A nanobody against the MEKHLA domain-containing protein of Cytophagales

The surface that this nanobody covered on its target, a MEKHLA domain-containing protein from Cytophagales, centred on a helix and the loops at either end. It offered aromatic and aliphatic side chains for packing, with acidic residues among them.

Target sequence: MQKNIIQHWPGENIIRHSRMLIESYREITGIQLFDTNYSDEYLSCLLYHAPFVVVSHGIEADPVFNYGNLTAQQLWHIDWEQFTTMPSRLSAEPERAEDRQRLLDEAATHGFISNYTGIRISSKGQRFKIEQVLLWNLKNNSGEKIGQAALFRNWTNVK

Starting nanobody, numbered sequentially along the chain like the target: EVQLVESGGGLVQPGRSLTLSCAASGFTFRILSEGWYRQAPGKQRELVAAIFGGAILYADSVKGRFTISRDNAKNSIYLQMNSLRPEDTALYYCARVYVKDGIVYDVWGQGTQVTVSS

Structure prediction before any mutation:
């Protein structure tokens, strides 16, 4: 644990959530983000420090982020506490109608969306385009949806 | 093309110290993590210590006794092992987790044996 990290980070909840993110990604894509032989604690650190963005939120009516790795926090220019109190809708511009329709079609066919594109806004007002975004549902052990996750490796600042 | 070579293992008495070294050679990609793992006979491989940029993670069983460090000029990491116990006996591997074209990979050394026995 780095000495600058919050006491008890990563906590058991974050460790468990990280495993769910990694396993659900593999279930959807067939791609293993990290070696499965690593401990859950180490996997949570790998995901947190990964050079790609991973975020997730719950299913409440106005979902708030419940995870954002370090790369996400740097991209949005906010820390963990700010990130996990932010409604996900506040970071996004309205989607174009054609992008929304493609999203809906892909979700109906596959249960996930593999090439989402959108505009996000950082806490400093910087707009950036995200591309090749995977969006997928998170489910509990009973198969019930408990949230949604996104992973993307590419973004470009826009005016 | 990245190769990792461990050294510094051996037979030592309980309570003594050893320093393990891991030198990397070949082309390097963006490094996500570097660390030390160990595997005792009949047991699963377990994390000992890892570096993520500036952050460090230690296994609970070695906190306060082992210290991981990195020498960027030599492209090497080290594991200082103090107050060694018989349960530290294992084959010690170094590993590097790297990113290539957005995909995460790892590479492992061949391992160096540490045996703690009176």
């Amino acid at each position: 644990m780095q000495k600058n990290i919050i006491q008890h980070w990563p906590g058991e909840n974050i460790i468990r959530h990280s495993r769910m993110l990694i396993e659900s990604y593999r279930e959807i894509t067939g791609i293993q983000l990290f070696d499965t032989n690593y401990s859950d604690e180490y996997l949570s650190c790998l995901l947190y420090h990964a050079p790609f963005v991973v975020v997730s939120h719950g299913i409440e009516a106005d979902p708030v982020f419940n995870y954002g790795n370090l790369t996400a926090q740097q991209l949005w220019h906010i820390d963990w506490e700010q990130f996990t109190t932010m409604p996900s809708r506040l970071s996004a511009e309205p989607e174009r109608a054609e992008d929304r329709q493609r999203l809906l079609d892909e979700a109906a066919t596959h249960g996930f969306i593999s090439n989402y594109t959108g505009i996000r806004i950082s806490s400093k007002g910087q707009r950036f385009k995200i591309e090749q975004v995977l969006l997928w549902n998170l489910k509990n052990n009973s198969g019930e949806k408990i949230g949604q996750a996104a992973l993307f490796r590419n973004w470009t600042n826009v005016k | 093309e990245v190769q990792l070579v461990e050294s510094g293992g051996g037979l030592v008495q309980p309570g003594r110290s050893l320093t393990l070294s891991c030198a990397a050679s070949g082309f390097t990609f963006r490094i996500l993590s570097e660390g030390w793992y160990r595997q005792a006979p009949g047991k699963q491989r377990e994390l000992v210590a890892a570096i993520f940029g500036g952050a460090i993670l230690y296994a609970d069983s070695v906190k306060g006794r082992f210290t991981i460090s990195r020498d960027n000029a030599k492209n090497s990491i080290y594991l200082q092992m103090n107050s060694l116990r018989p349960e530290d006996t294992a084959l010690y591997y170094c590993a590097r987790v790297y990113v290539k074209d957005g995909i995460v990979y790892d590479v492992w050394g061949q391992g160096t044996q540490v045996t703690v026995s009176s």

On the helix, target Tyr42 met binder Ser33, Tyr37, Leu47, Ala50, Phe52 and Leu57. In the loops, target Phe34, Tyr38 and Pro51 met the binder's third complementarity-determining region (CDR3). Nothing was measured at the bench, and all structures and outcomes were computed. Each mutant was made from the best design so far and compared with it.

The mutation p.Ile103Tyr was predicted to be beneficial and was carried forward. In CDR3, Ile103 had made no steady target contact, whereas tyrosine packed against target Arg153, plausibly because an aromatic ring suits arginine's flat, charged group. The pose also shifted, bringing binder Leu57 against target Trp9, binder Val104 against target Pro51, and binder Asp106 into a hydrogen bond with target Thr36.

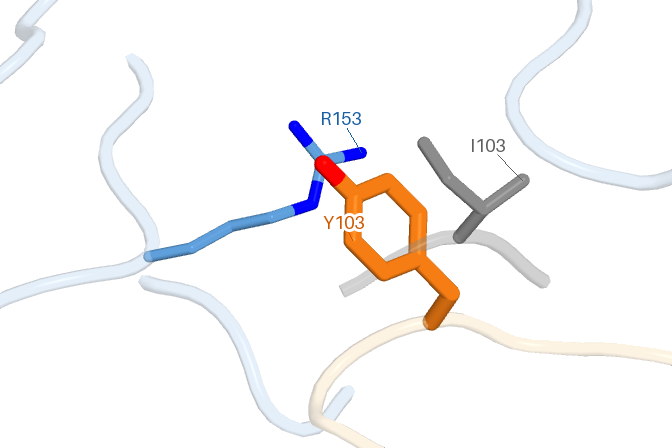
The p.Ile103Tyr site with target Arg153, showing the old side chain in gray, the new one in orange and the target in blue. In every panel, a dashed line is a polar contact in that particular model; only those that persist from model to model count as bonds in the text.

With p.Ser33Phe, affinity was expected to be greatly reduced. Ser33 in CDR1 had hydrogen-bonded to target Tyr42, and the mutant could not be placed reliably on the target. Phenylalanine lacks the hydroxyl for that bond, and its ring probably crowded the helix.

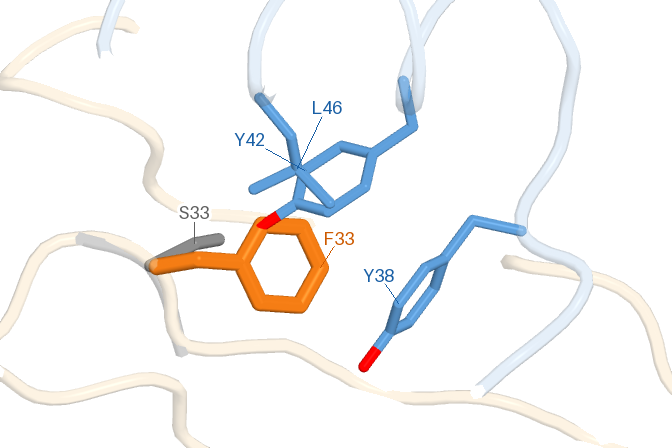
The p.Ser33Phe mutant overlaid on the earlier pose, with target Tyr38, Tyr42 and Leu46.

The p.Leu32Ile mutant underperformed badly in silico. Leu32 in CDR1 had only grazed target Leu46 and His49, yet its isomer left the binding mode uncertain. Such light contacts did not explain the result, although isoleucine's branching near the backbone may have disturbed the loop.

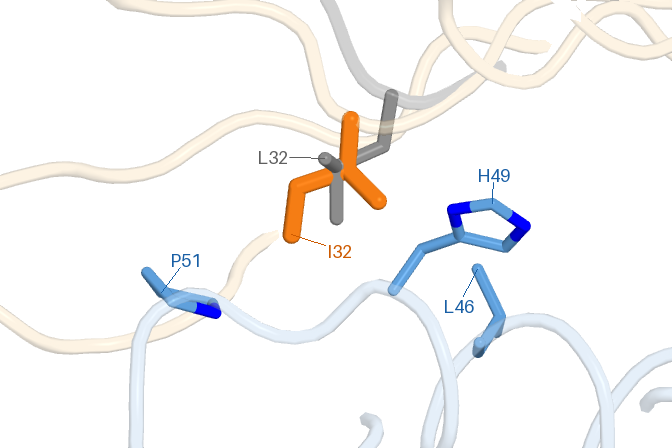
The p.Leu32Ile site with target Leu46, His49 and Pro51.

In CDR3, p.Asp106Val was predicted to be strongly deleterious. Asp106 had hydrogen-bonded to target Thr36 and Tyr38 despite lying near the like charge of target Asp35. Valine yielded no dependable complex, suggesting that those bonds mattered more than relief from the repulsion.

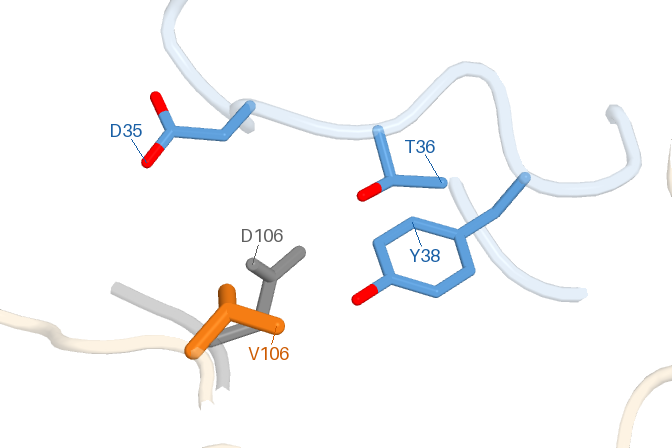
The p.Asp106Val mutant overlaid on the earlier pose, with target Asp35, Thr36 and Tyr38.

The p.Ile56Thr mutant outperformed the best design so far in silico and replaced it. Neither residue at this CDR2 position touched the target steadily, so the contacts offered no explanation. A more polar side chain may simply have suited a position outside the interface.

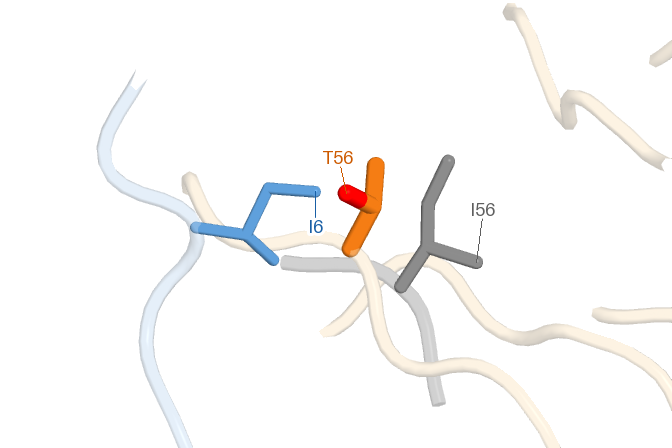
The p.Ile56Thr site with target Ile6.

The mutation p.Gly102Asn was expected to enhance affinity and was kept. Gly102 in CDR3 had merely brushed target Pro51, Phe52 and Arg153. Asparagine packed against Arg153 and formed hydrogen bonds involving its own backbone and that of the arginine. Its amide can both donate and accept such bonds, which probably helped secure this loose edge.

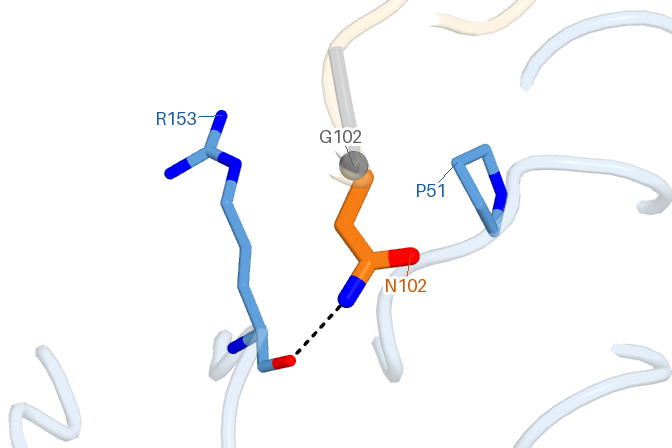
The p.Gly102Asn site with target Pro51 and Arg153.

On the design now carrying Thr56, Asn102 and Tyr103, p.Val104Glu was predicted to be highly deleterious. Val104 in CDR3 had rested against target Phe34 and Pro51, whereas glutamate gave no trustworthy placement. Burying a carboxylate against these nonpolar rings would probably cost hydration without supplying a partner for the charge.

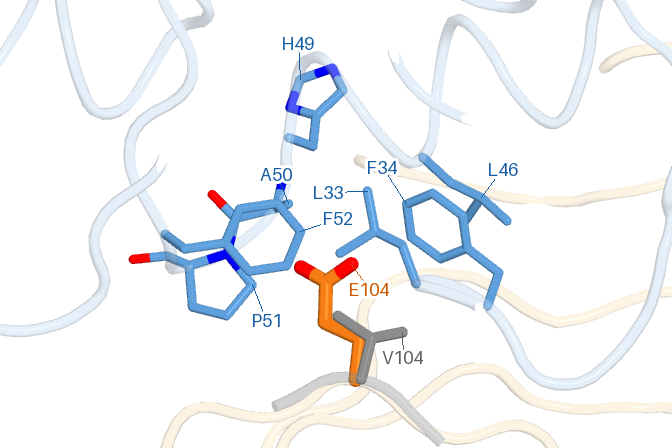
The p.Val104Glu mutant overlaid on the earlier pose, with target residues including Phe34, Leu46 and Pro51.

The p.Leu57Tyr mutant underperformed by a wide margin in silico. Leu57 in CDR2 had packed against target Trp9 and Glu41, but tyrosine lay against target Ile6 instead. Elsewhere, binder Asp106 lost its hydrogen bonds to target Asp35 and Thr36, and binder Trp108 lost its packing against Thr36. The larger ring may have nudged the whole nanobody out of position.

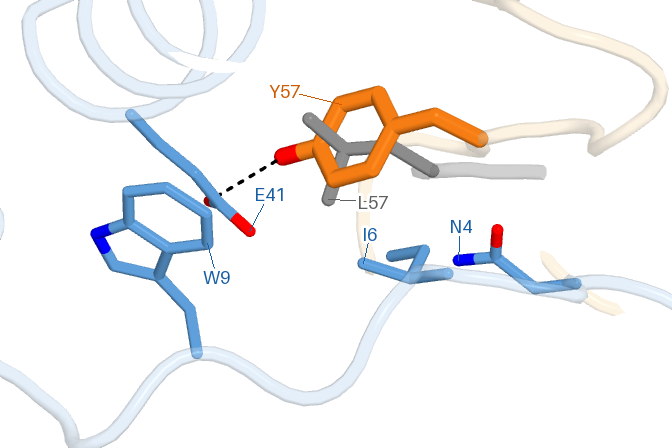
The p.Leu57Tyr site with target Asn4, Ile6, Trp9 and Glu41.

A large reduction in affinity was expected from p.Tyr103Gly. The tyrosine's packing against target Arg153 disappeared, glycine made no steady contact, and binder Asn102 lost its hydrogen bond to the Arg153 backbone. The ring therefore seemed to support its neighbour as well, something a flexible glycine would do poorly.

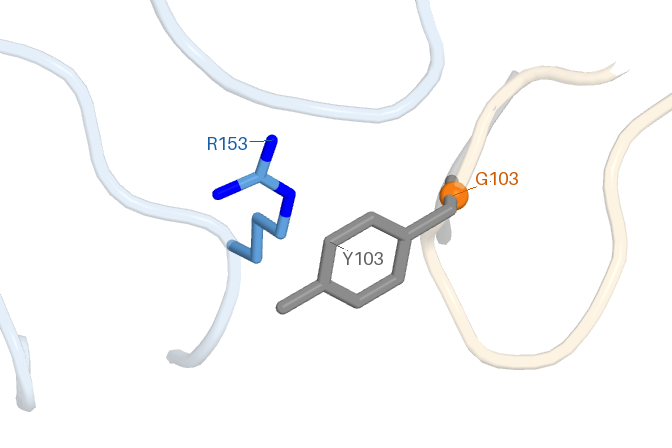
The p.Tyr103Gly site with target Arg153.

For p.Asp106Glu, the predicted effect was severely deleterious. Asp106 had hydrogen-bonded to target Thr36 and Tyr38, and by now also engaged target Asp35 through packing and a backbone hydrogen bond. Glutamate preserved the charge but produced no convincing complex. Read alongside valine, this suggested that the loop needed both aspartate's polar group and its short reach.

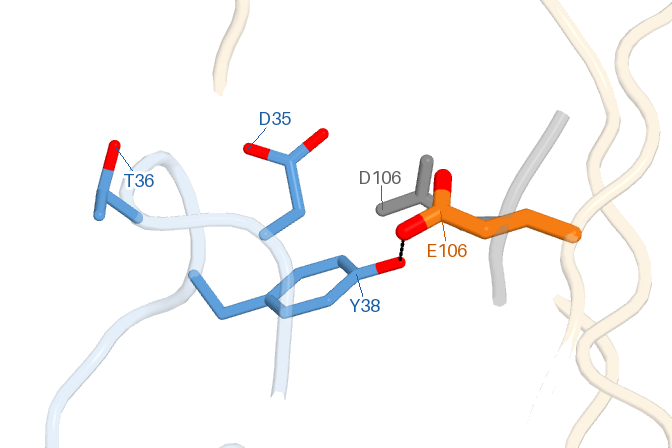
The p.Asp106Glu site with target Asp35, Thr36 and Tyr38.

The mutation p.Leu57Asp was expected to reduce affinity sharply. Leucine's packing against target Trp9 and Glu41 gave way to an unresolved binding mode. Aspartate offers little nonpolar surface to a tryptophan, and Glu41 may also have repelled it.

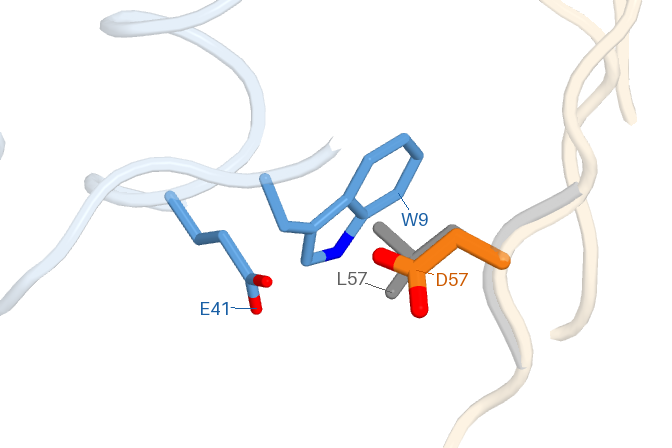
The p.Leu57Asp mutant overlaid on the earlier pose, with target Trp9 and Glu41.

In CDR2, p.Phe52Tyr underperformed markedly in silico. Binder Phe52 had packed against target Tyr42, Cys45, Leu46 and His49. Tyrosine kept Cys45 and His49 and reached target Trp9, but lost Tyr42 and Leu46. The added hydroxyl probably made the side chain too long or too polar for this face of the helix.

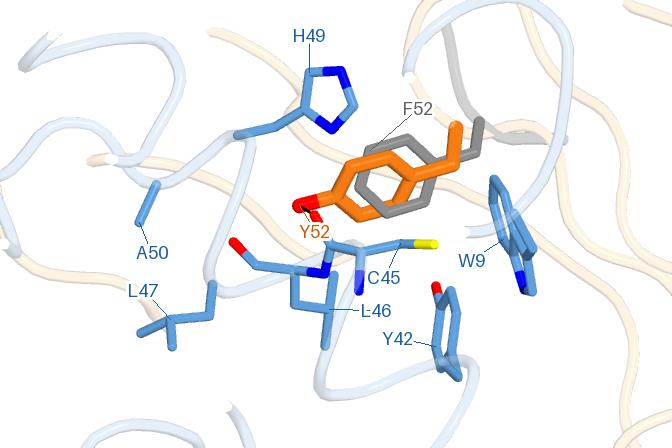
The p.Phe52Tyr site with target residues including Trp9, Tyr42, Cys45, Leu46 and His49.

The mutation p.Asn102Trp was predicted to be strongly deleterious. Tryptophan packed against target Pro51, Arg153 and Trp155 and still bonded to Arg153 through its own backbone, but asparagine's bond to the target backbone was gone. Binder Val104 also lost its packing against target Pro51, and binder Asp106 its packing and backbone bond with target Asp35. The bulky ring apparently gained local contact at the expense of the rest of CDR3.

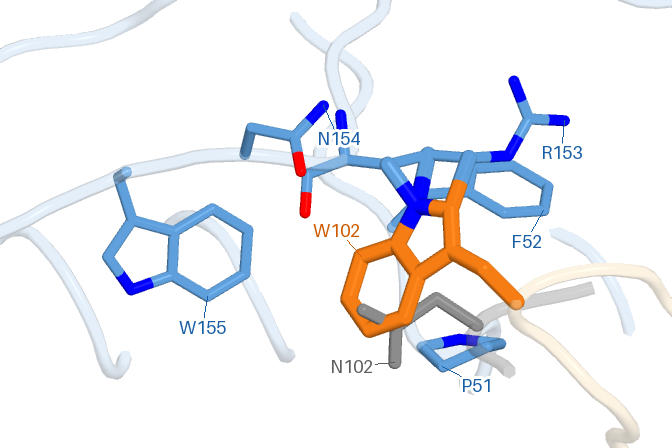
The p.Asn102Trp site with target residues including Pro51, Arg153 and Trp155.

Affinity was expected to be much reduced by p.Glu34Val. Glu34 in CDR1 had only skimmed target Tyr42, and valine made no steady contact, so direct interactions explained little. Binder Asp106 lost its packing and backbone hydrogen bond with target Asp35, hinting at an indirect effect on the shape of CDR3.

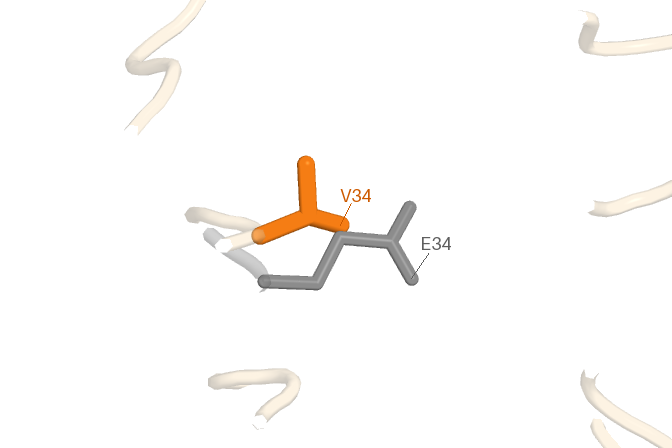
The p.Glu34Val site, with no target residue near enough to be drawn.

The p.Ser33Tyr mutant underperformed heavily in silico. Serine had both packed against and hydrogen-bonded to target Tyr42, while tyrosine left the nanobody without a credible position. Since a ring fared poorly here with or without a hydroxyl, size was the likely obstacle.

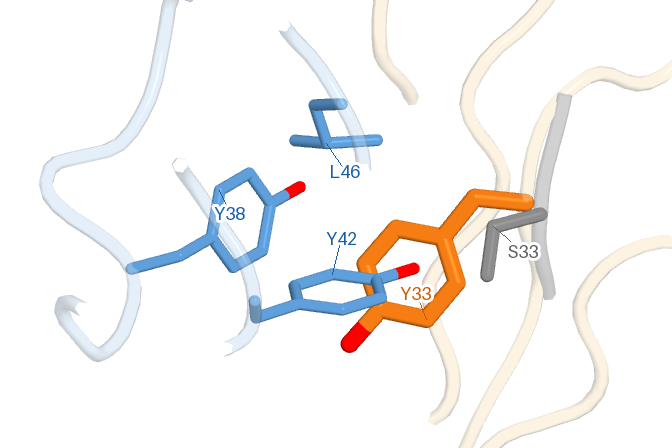
The p.Ser33Tyr mutant overlaid on the earlier pose, with target Tyr38, Tyr42 and Leu46.

The prediction for p.Leu57Lys was strongly deleterious. Leucine had lain against target Trp9 and Glu41, and although lysine could in principle pair with that glutamate, no reliable arrangement emerged. With tyrosine and both charges disfavored, the position appeared to prefer a medium-sized aliphatic side chain.

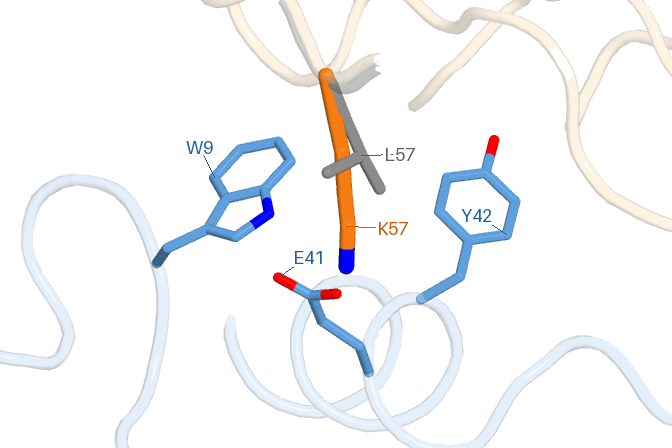
The p.Leu57Lys mutant overlaid on the earlier pose, with target Trp9, Glu41 and Tyr42.

The mutation p.Val104Trp was expected to reduce affinity greatly. Valine had fitted against target Phe34 and Pro51, but the tryptophan mutant could not be positioned with confidence. Together with the glutamate result, this suggested a site for something small as well as nonpolar.

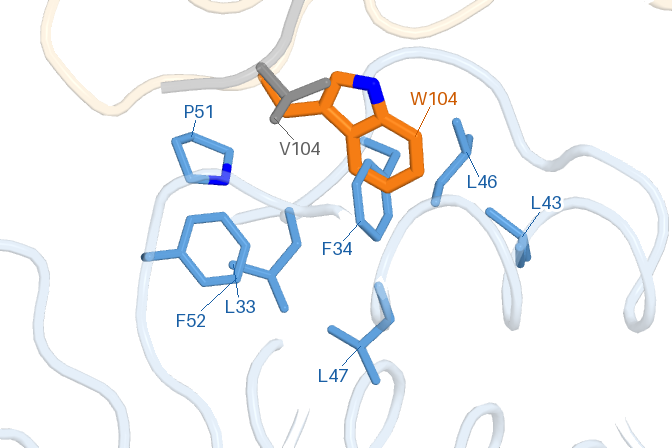
The p.Val104Trp mutant overlaid on the earlier pose, with target residues including Phe34, Leu46 and Pro51.

The p.Phe52Val mutant outperformed the best design so far in silico and was retained. Valine kept phenylalanine's contacts with target Tyr42, Cys45 and His49 while giving up Leu46, and binder Leu57 gained packing against target Cys45. In contrast to tyrosine, a compact nonpolar residue may have let CDR2 settle more closely onto the helix.

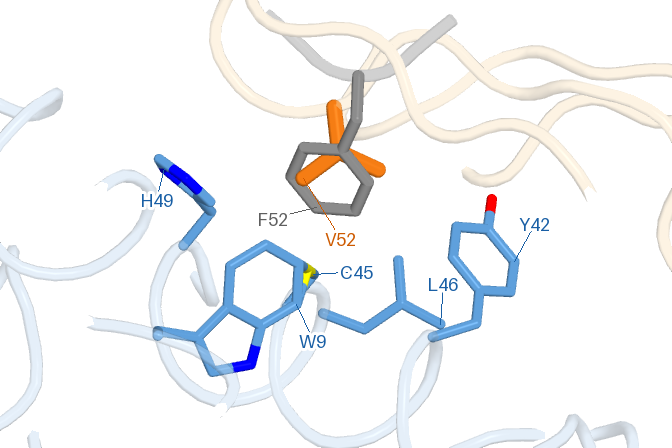
The p.Phe52Val site with target Trp9, Tyr42, Cys45, Leu46 and His49.

The best design overall carried p.Phe52Val/p.Ile56Thr/p.Gly102Asn/p.Ile103Tyr. It far outperformed the starting nanobody in silico, and its interface was predicted with confidence.

Final sequence: EVQLVESGGGLVQPGRSLTLSCAASGFTFRILSEGWYRQAPGKQRELVAAIVGGATLYADSVKGRFTISRDNAKNSIYLQMNSLRPEDTALYYCARVYVKDNYVYDVWGQGTQVTVSS

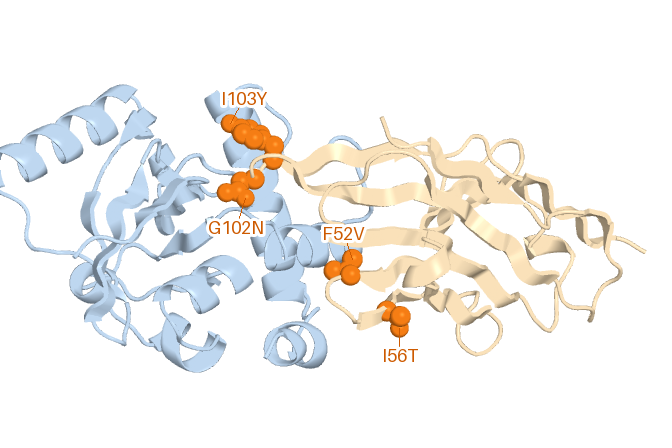
The whole final complex, with the target in pale blue, the binder in pale orange and side chains that differ from the start as orange spheres.

Against the target helix, the predictions favored side chains of modest size. Binder Ser33 supplied a small hydrogen-bonding partner for target Tyr42, while binder Leu32, Val52 and Leu57 provided aliphatic packing across target Tyr42, Cys45, Leu46 and His49. Binder Tyr37, Val97 and Trp108 covered target Tyr38, though they were never varied.

Against the target loops, the predictions favored a closely fitted CDR3. That meant a short, polar Asn102 and an aromatic Tyr103 at target Arg153, a small, nonpolar Val104 at target Phe34 and Pro51, and Asp106 for hydrogen bonds to target Asp35, Thr36 and Tyr38. They also preferred binder Thr56 to isoleucine and Glu34 to valine, despite little direct contact.

The binder changes that the predictions argued against were large rings at positions 33, 57, 102 and 104, charges at 57 and 104, tyrosine at 52, glycine at 103 and valine at 106. Even isoleucine at 32 and glutamate at 106 were strongly disfavored, suggesting that this surface was as sensitive to a side chain's shape and length as to its chemical class.